The target is acylphosphatase, a small enzyme that hydrolyses acyl phosphates. The binder is a nanobody that meets it where a strand, a helix and the loop near the N-terminus come together.

Target sequence: MAVPSVKDSMVRARIVVRGVVQGVFFRASMREEARRLGLSGWVRNLPDGESVEAVVEGEGEAVERLICWALRGPPAARVKELRVELKPYRGEFRGFEIRY

Starting nanobody: QVQLVESGGGSVQAGGSLRLSCAASGTISIILIMGWFRQAPGKEREGVAALGSGGAFTYYADSVKGRFTVSLDNAKNTVYLQMNSLKPEDTALYYCAASNVFYIGPNPQLEFTYWGQGTQVTVSA

Structure prediction before any mutation:
């Protein structure tokens, strides 16, 4: 049996972005991009003042495109680190929301 | 569990070419990134090239840009490393690696979960 790739799978990903990413419209921009890509989940600021965390579900190719977007973020963002971990898909979310 | 099997290593003269293959097999695991690392005697293991399994991004070490090309055949779950214009300093044990984690940062600790046993590439002057 071939190993399933992200391309042909529904996936779940936890994304953490660190840098100048709070107060620069990162969460709002990510919501817009995720919705455009047909992804569901949420995004929030972390208490450290310098990180944004998201959990995203959807088609693997679309999740990968969101990751590529998140490497840059909106124009005012300065991304220093990005970490993504794939998790089992749950079908948990309807739409994409900002959490506070 | 994922198993990675490399092939295509060997000996070649400087200026030559080799194509490495890495076939992935196993059940239930979804792979986000696949890549190639190498380790020469007495040196630390270093990343050579990587790509996302969905095809959205690739990475190359500066020392191999323009000479090496990484590609993926999703139907065969096989990643390839085409190595052209080989130099003696490319001599190393080449490892295939894969992960469900992707990281970019100032301390690039590539957290690869699955590793092959390696295939030797030797480039003679």
């Amino acid at each position: 049996m071939a190993v399933p790739s992200v391309k042909d799978s529904m996936v779940r990903a936890r994304i953490v972005v660190r840098g100048v990413v709070q107060g620069v419209f990162f969460r709002a921009s990510m919501r817009e991009e995720a919705r455009r890509l047909g992804l569901s989940g949420w995004v929030r600021n972390l208490p450290d003042g310098e990180s944004v965390e998201a959990v995203v579900e959807g088609e693997g190719e679309a999740v990968e495109r969101l990751i590529c977007w998140a490497l840059r973020g909106p124009p005012a963002a300065r991304v220093k680190e990005l970490r993504v971990e794939l998790k089992p898909y749950r079908g948990e979310f309807r739409g994409f929301e900002i959490r506070y | 569990q994922v198993q990675l099997v490399e092939s295509g290593g060997g000996s070649v003269q400087a200026g030559g070419s080799l194509r490495l293959s890495c076939a992935a097999s196993g059940t239930i695991s979804i792979i986000l990134i696949m890549g190639w690392f190498r380790q020469a005697p007495g040196k630390e293991r270093e990343g050579v090239a990587a790509l996302g399994s969905g095809g959205a991004f690739t990475y190359y070490a500066d020392s191999v840009k323009g000479r090496f090309t990484v590609s993926l055949d999703n139907a065969k779950n096989t990643v390839y490393l085409q190595m052209n214009s080989l130099k003696p300093e490319d001599t190393a044990l080449y490892y295939c690696a894969a992960s469900n984690v992707f990281y970019i940062g100032p301390n690039p600790q590539l957290e690869f979960t699955y590793w092959g046993q390696g295939t030797q590439v030797t480039v003679s002057a």

All structures here are predicted, and every effect on binding is computed from them rather than measured. Numbering runs sequentially along each chain, not by an antibody scheme.

At the start, the binder's CDR3 loop pairs with the strand: Asn100, Phe102 and Ile104 form backbone hydrogen bonds with target Leu86, Val84 and Leu82, respectively. In CDR2, the backbone of residues 54 to 56 hydrogen-bonds to Glu64 on the target's helix. Each variant is made from, and compared with, the best design so far.

## Ala56 and Phe57

Do serine in place of Ala56 and tryptophan in place of Phe57 favour binding or disfavour it? Neither, the prediction suggests. The old pair rests against target Glu64, with Phe57 also reaching Cys68; the new pair only grazes target Ser5 and Pro4. The contacts do not explain why this costs so little. Neither change is kept.

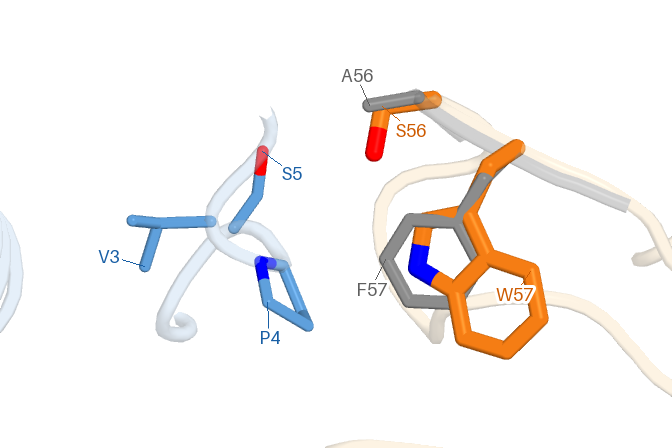
Ser56 and Trp57 near target Val3, Pro4 and Ser5, with the old binder overlaid on the new pose (old side chains gray, new orange, target blue). The close-ups each come from a single predicted structure, whose polar contacts are dashed; the text goes by what most predictions agree on, which may be fewer bonds.

## Phe57 and Pro106

Do tyrosine in place of Phe57 and glycine in place of Pro106 reduce predicted binding? Yes, they reduce it. Tyr57 still lies against target Cys68, but Gly106 gives up proline's contact with target Glu81. Glycine may also loosen CDR3.

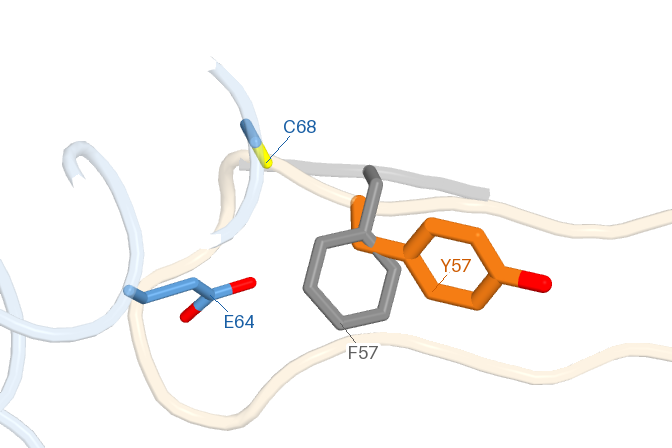
Tyrosine at 57, with target Glu64 and Cys68.

## Leu32 and Ser53

Is phenylalanine in place of Leu32, with aspartate in place of Ser53, an upgrade? No, it models as more of a sidegrade. The binder shifts, losing CDR1 Leu32's packing against target Val84 and Leu86, and Ser53's hydrogen bond to target Val6. Nothing evident compensates, and the variant is set aside.

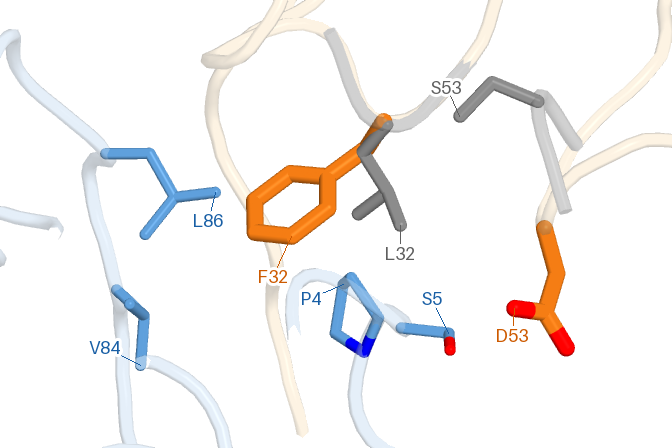
Phe32 and Asp53, old binder overlaid, with target Pro4, Ser5, Val84 and Leu86.

## Leu32 and Ala56

Do phenylalanine in place of Leu32 and leucine in place of Ala56 favour binding or disfavour it? They are predicted to disfavour it. In a shifted pose, Phe32 meets target Ile67 and Leu86, while Leu56 trades target Glu64 for Cys68. Losing the hydrogen bond to Glu64 may outweigh the new hydrophobic contacts.

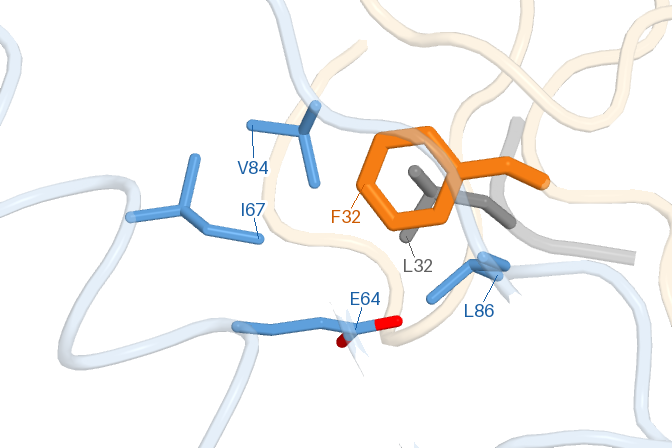
Phenylalanine at 32, with target Ile67, Val84 and Leu86.

## Phe102 and Tyr103

Do glutamate in place of Phe102 and lysine in place of Tyr103 reduce binding? Yes, predicted binding falls sharply. Phe102 normally sits among target Ile67, Leu82 and Val84, and Tyr103 against target Glu81 and Arg83. The variant cannot be placed reliably, so its contacts are unknown, but a charge would probably suit that hydrophobic patch poorly.

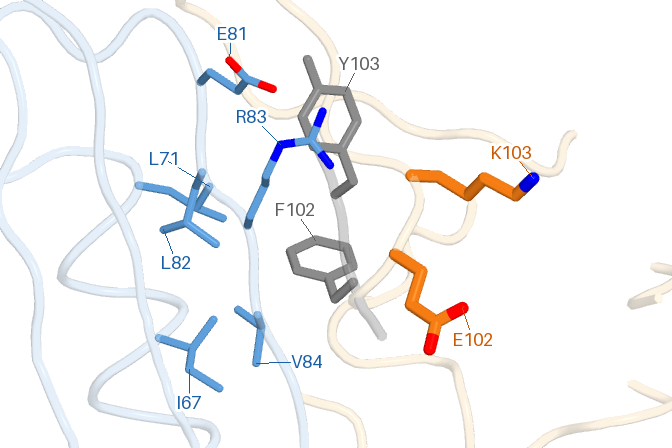
Glutamate at 102 and lysine at 103, with target Ile67 and Glu81 to Val84.

## Gly54 and Phe102

Is arginine in place of Gly54, with tryptophan in place of Phe102, an upgrade? No, a computed sidegrade, and it is not kept. Arg54 hydrogen-bonds to the backbone of target Val6 and lies against Gly60 and Glu64. Trp102 keeps its backbone bond, but of its target packing partners only Ile67 remains. Gains and losses may cancel.

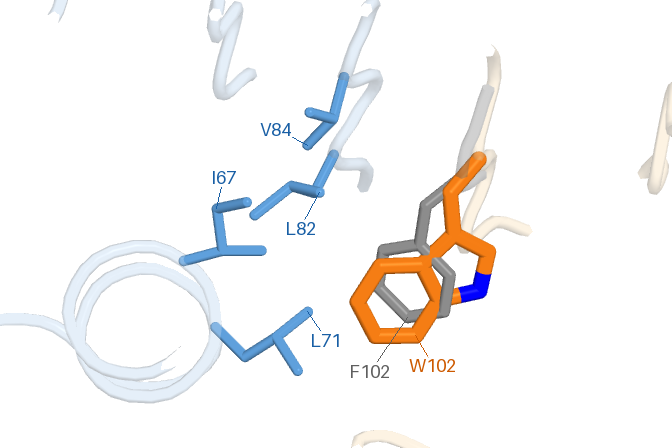
Tryptophan at 102, with target Ile67, Leu71, Leu82 and Val84.

## Ala56 and Ile104

Do valine in place of Ala56 and valine in place of Ile104 favour binding or disfavour it? They favour it in the model, and both carry forward. Val56 holds on to target Glu64 and also reaches Arg65. The smaller Val104 preserves isoleucine's contacts with target Leu71 and Leu82. A closer CDR2 fit may explain the gain, although binder Glu111 loses its salt bridge to target Arg83.

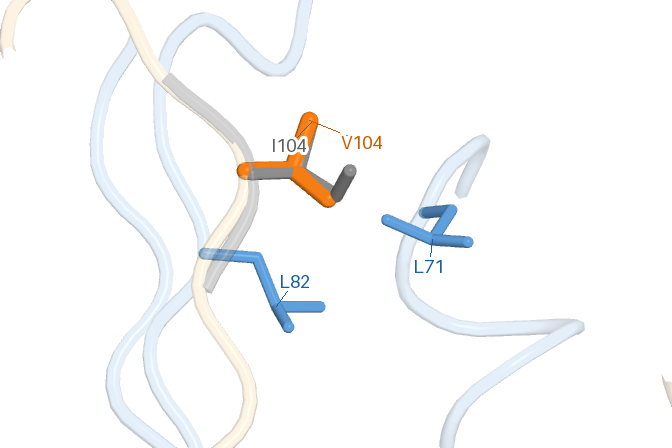
Valine at 104, with target Leu71 and Leu82.

## Ser53 and Val101

Do glycine in place of Ser53 and threonine in place of Val101 reduce predicted binding? Yes, greatly. Gly53 lets go of target Val6 and Glu64, and the more polar Thr101 keeps target Glu85 but loses Arg83. The binder moves and its Val56 leaves the helix, suggesting that both loops are disturbed.

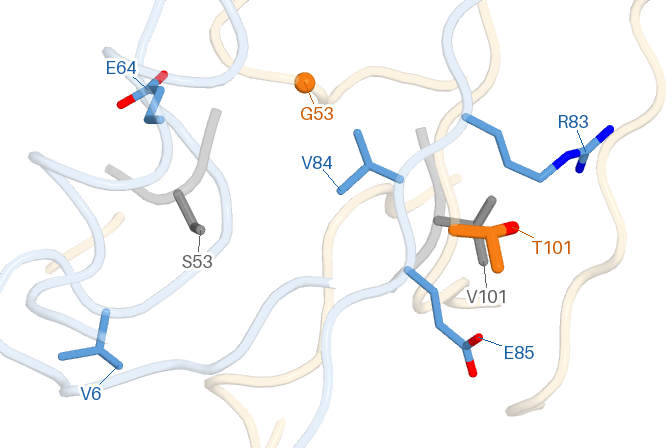
Glycine at 53 and threonine at 101, with target Val6, Glu64, Arg83 and Glu85.

## Gly52 and Val56

Is leucine in place of Gly52, with serine in place of Val56, an upgrade? Yes, a predicted upgrade, and both changes stay. Leu52 presses against target Glu64, which glycine hardly reaches. Ser56 gives up valine's packing but adds a side-chain hydrogen bond to that glutamate alongside its backbone bond. Together they seem to enclose it more fully.

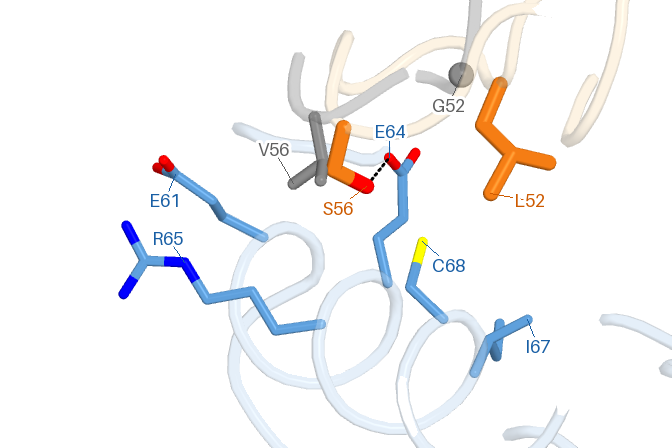
Leucine at 52 and serine at 56, with target Glu64, Arg65 and Ile67.

## Ser56 and Tyr103

Do glycine in place of Ser56 and tryptophan in place of Tyr103 favour binding or disfavour it? The prediction is that they disfavour it. Trp103 reproduces tyrosine's contacts with target Glu81 and Arg83, whereas Gly56 has no hydroxyl to offer target Glu64. That missing bond is the likelier cause.

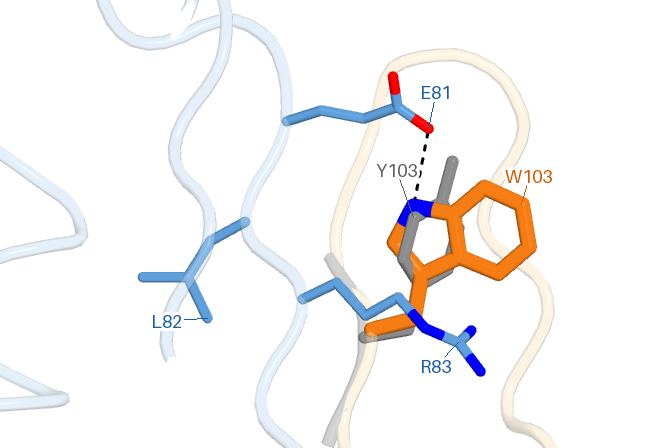
Tryptophan at 103, with target Glu81, Leu82 and Arg83.

## Ser56 and Phe57

Do lysine in place of Ser56 and serine in place of Phe57 reduce binding? Yes, modelled binding drops. Lys56 loses the side-chain bond to target Glu64 and brings a positive charge near target Arg65, probably repelling it. Ser57 hydrogen-bonds to Glu64 but forfeits the ring's contact with target Leu71.

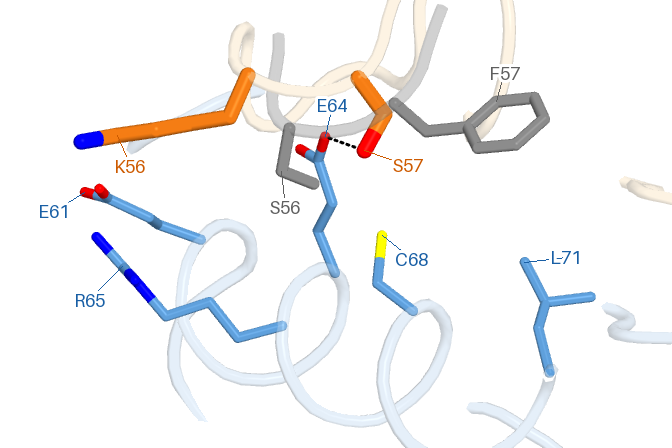
Lysine at 56 and serine at 57, with target Glu64, Arg65 and Leu71.

## Asn100 and Phe102

Is isoleucine in place of Asn100, with tyrosine in place of Phe102, an upgrade? No, a large predicted downgrade. Backbone pairing survives, and Ile100 touches target Glu85, but it cannot make asparagine's side-chain bond to the backbone of target Leu86. Tyr102 loses target Leu71, which Phe102 now reaches; its hydroxyl may fit poorly among nonpolar neighbours.

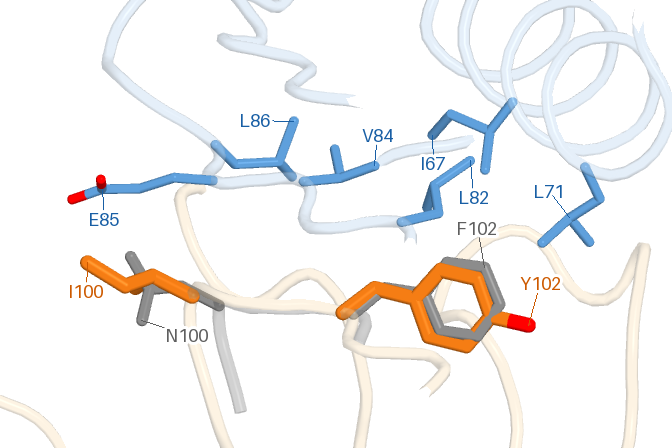
Isoleucine at 100 and tyrosine at 102, with target Leu71, Val84, Glu85 and Leu86.

## Ser29 and Phe57

Do aspartate in place of Ser29 and tryptophan in place of Phe57 favour binding or disfavour it? They are computed to favour it, and both join the best design so far. Residue 29, in CDR1, only skims target Val6 before and after, and Trp57 touches target Leu71 less than phenylalanine does. The contacts leave this gain unexplained.

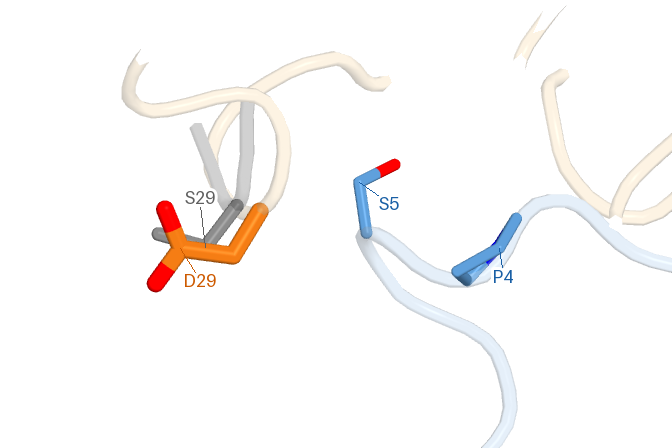
Aspartate at 29, with target Pro4 and Ser5.

## Leu52 and Gly55

Do alanine in place of Leu52 and proline in place of Gly55 reduce predicted binding? Yes, severely. Ala52 no longer reaches target Glu64, and proline lacks the backbone NH needed to donate a hydrogen bond to it. In the altered pose, Pro55 meets target Ala2, and binder Gly54 and Ser56 also lose their backbone bonds to the glutamate.

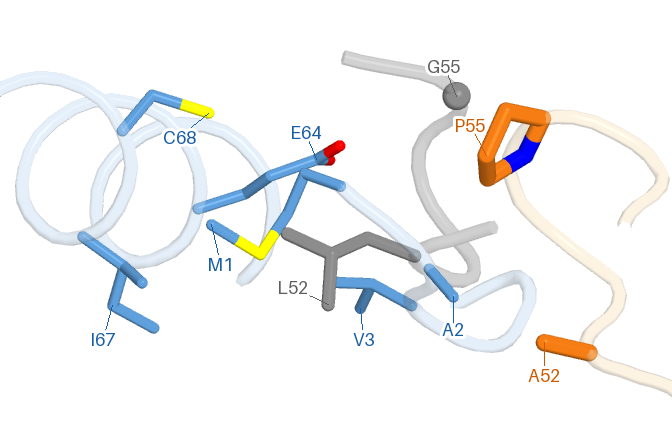
Alanine at 52 and proline at 55, with target Ala2 and Glu64.

## Gly55 and Pro106

Is phenylalanine in place of Gly55, with glutamate in place of Pro106, an upgrade? No, it models as a downgrade. The binder shifts, Phe55 loses the backbone bond to target Glu64, and Glu106 leaves target Glu81. The ring may crowd CDR2, and Glu106 may be repelled by Glu81.

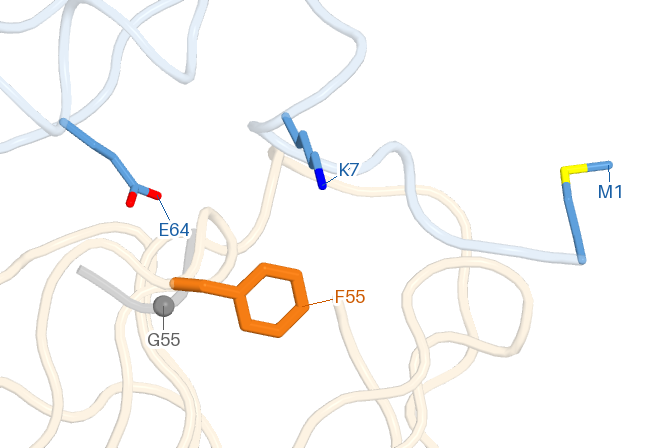
Phenylalanine at 55, with target Met1, Lys7 and Glu64.

## Val101 and Phe102

Do threonine in place of Val101 and leucine in place of Phe102 favour binding or disfavour it? They strongly disfavour it in the prediction. Thr101 again loses target Arg83. Leu102 keeps target Leu82 and Val84 but misses Ile67 and Leu71, perhaps being too short to span strand and helix. The pose moves, and binder Asn100 and Glu111 lose their side-chain bonds to the target.

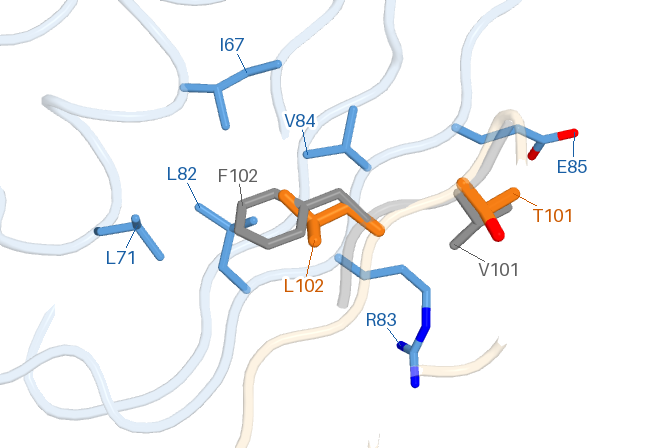
Threonine at 101 and leucine at 102, with target Ile67, Leu71 and Leu82 to Glu85.

## Phe102 and Glu111

Do tyrosine in place of Phe102 and alanine in place of Glu111 reduce binding? Yes, they are expected to reduce it. Tyr102 again misses target Leu71, and the binder shifts. Alanine cannot form the salt bridge to target Arg83, which the best design so far has regained. Either loss could matter.

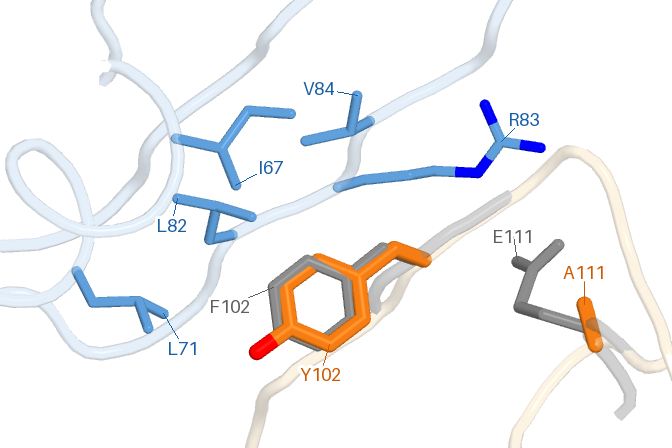
Tyrosine at 102 and alanine at 111, with target Ile67, Leu71 and Arg83.

The best design overall is the variant that introduces Asp29 and Trp57 while carrying Leu52, Ser56 and Val104. Its predicted binding is far better than the starting design's, and its interface is modelled with confidence.

Final sequence: QVQLVESGGGSVQAGGSLRLSCAASGTIDIILIMGWFRQAPGKEREGVAALLSGGSWTYYADSVKGRFTVSLDNAKNTVYLQMNSLKPEDTALYYCAASNVFYVGPNPQLEFTYWGQGTQVTVSA

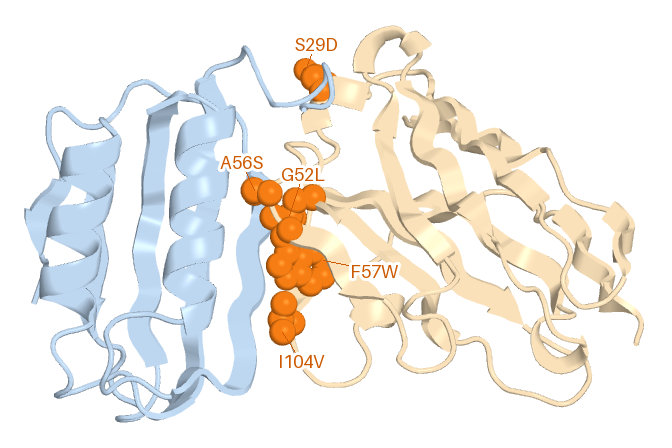
The final complex, with the target pale blue, the binder pale orange and side chains that differ from the start as orange spheres.

## What this target wants

The predictions favour a binder with two anchors, although paired changes leave each residue's share uncertain.

The first is CDR3, paired with the target strand through the backbone at 100, 102 and 104. Phenylalanine is favoured at 102, where it spans target Ile67, Leu71, Leu82 and Val84. A variant with tryptophan there holds level, while those with tyrosine, leucine or glutamate fall behind. Around it, the favoured design has a hydrogen-bonding asparagine at 100, nonpolar valines at 101 and 104, an aromatic ring at 103, proline at 106 and an acid at 111 facing target Arg83.

The second is CDR2, wrapped around target Glu64. The predictions favour leucine at 52 for packing, serine at 53, glycine at 55 for its backbone hydrogen bond, and serine at 56 for its hydroxyl. Position 54 appears to accept arginine as well as glycine. Asp29 and Trp57 help as a pair, for no clear structural reason.

The predictions argue against charge or a hydroxyl at binder position 102, threonine at 101, proline or bulk at 55, and a positive charge at 56 beside target Arg65.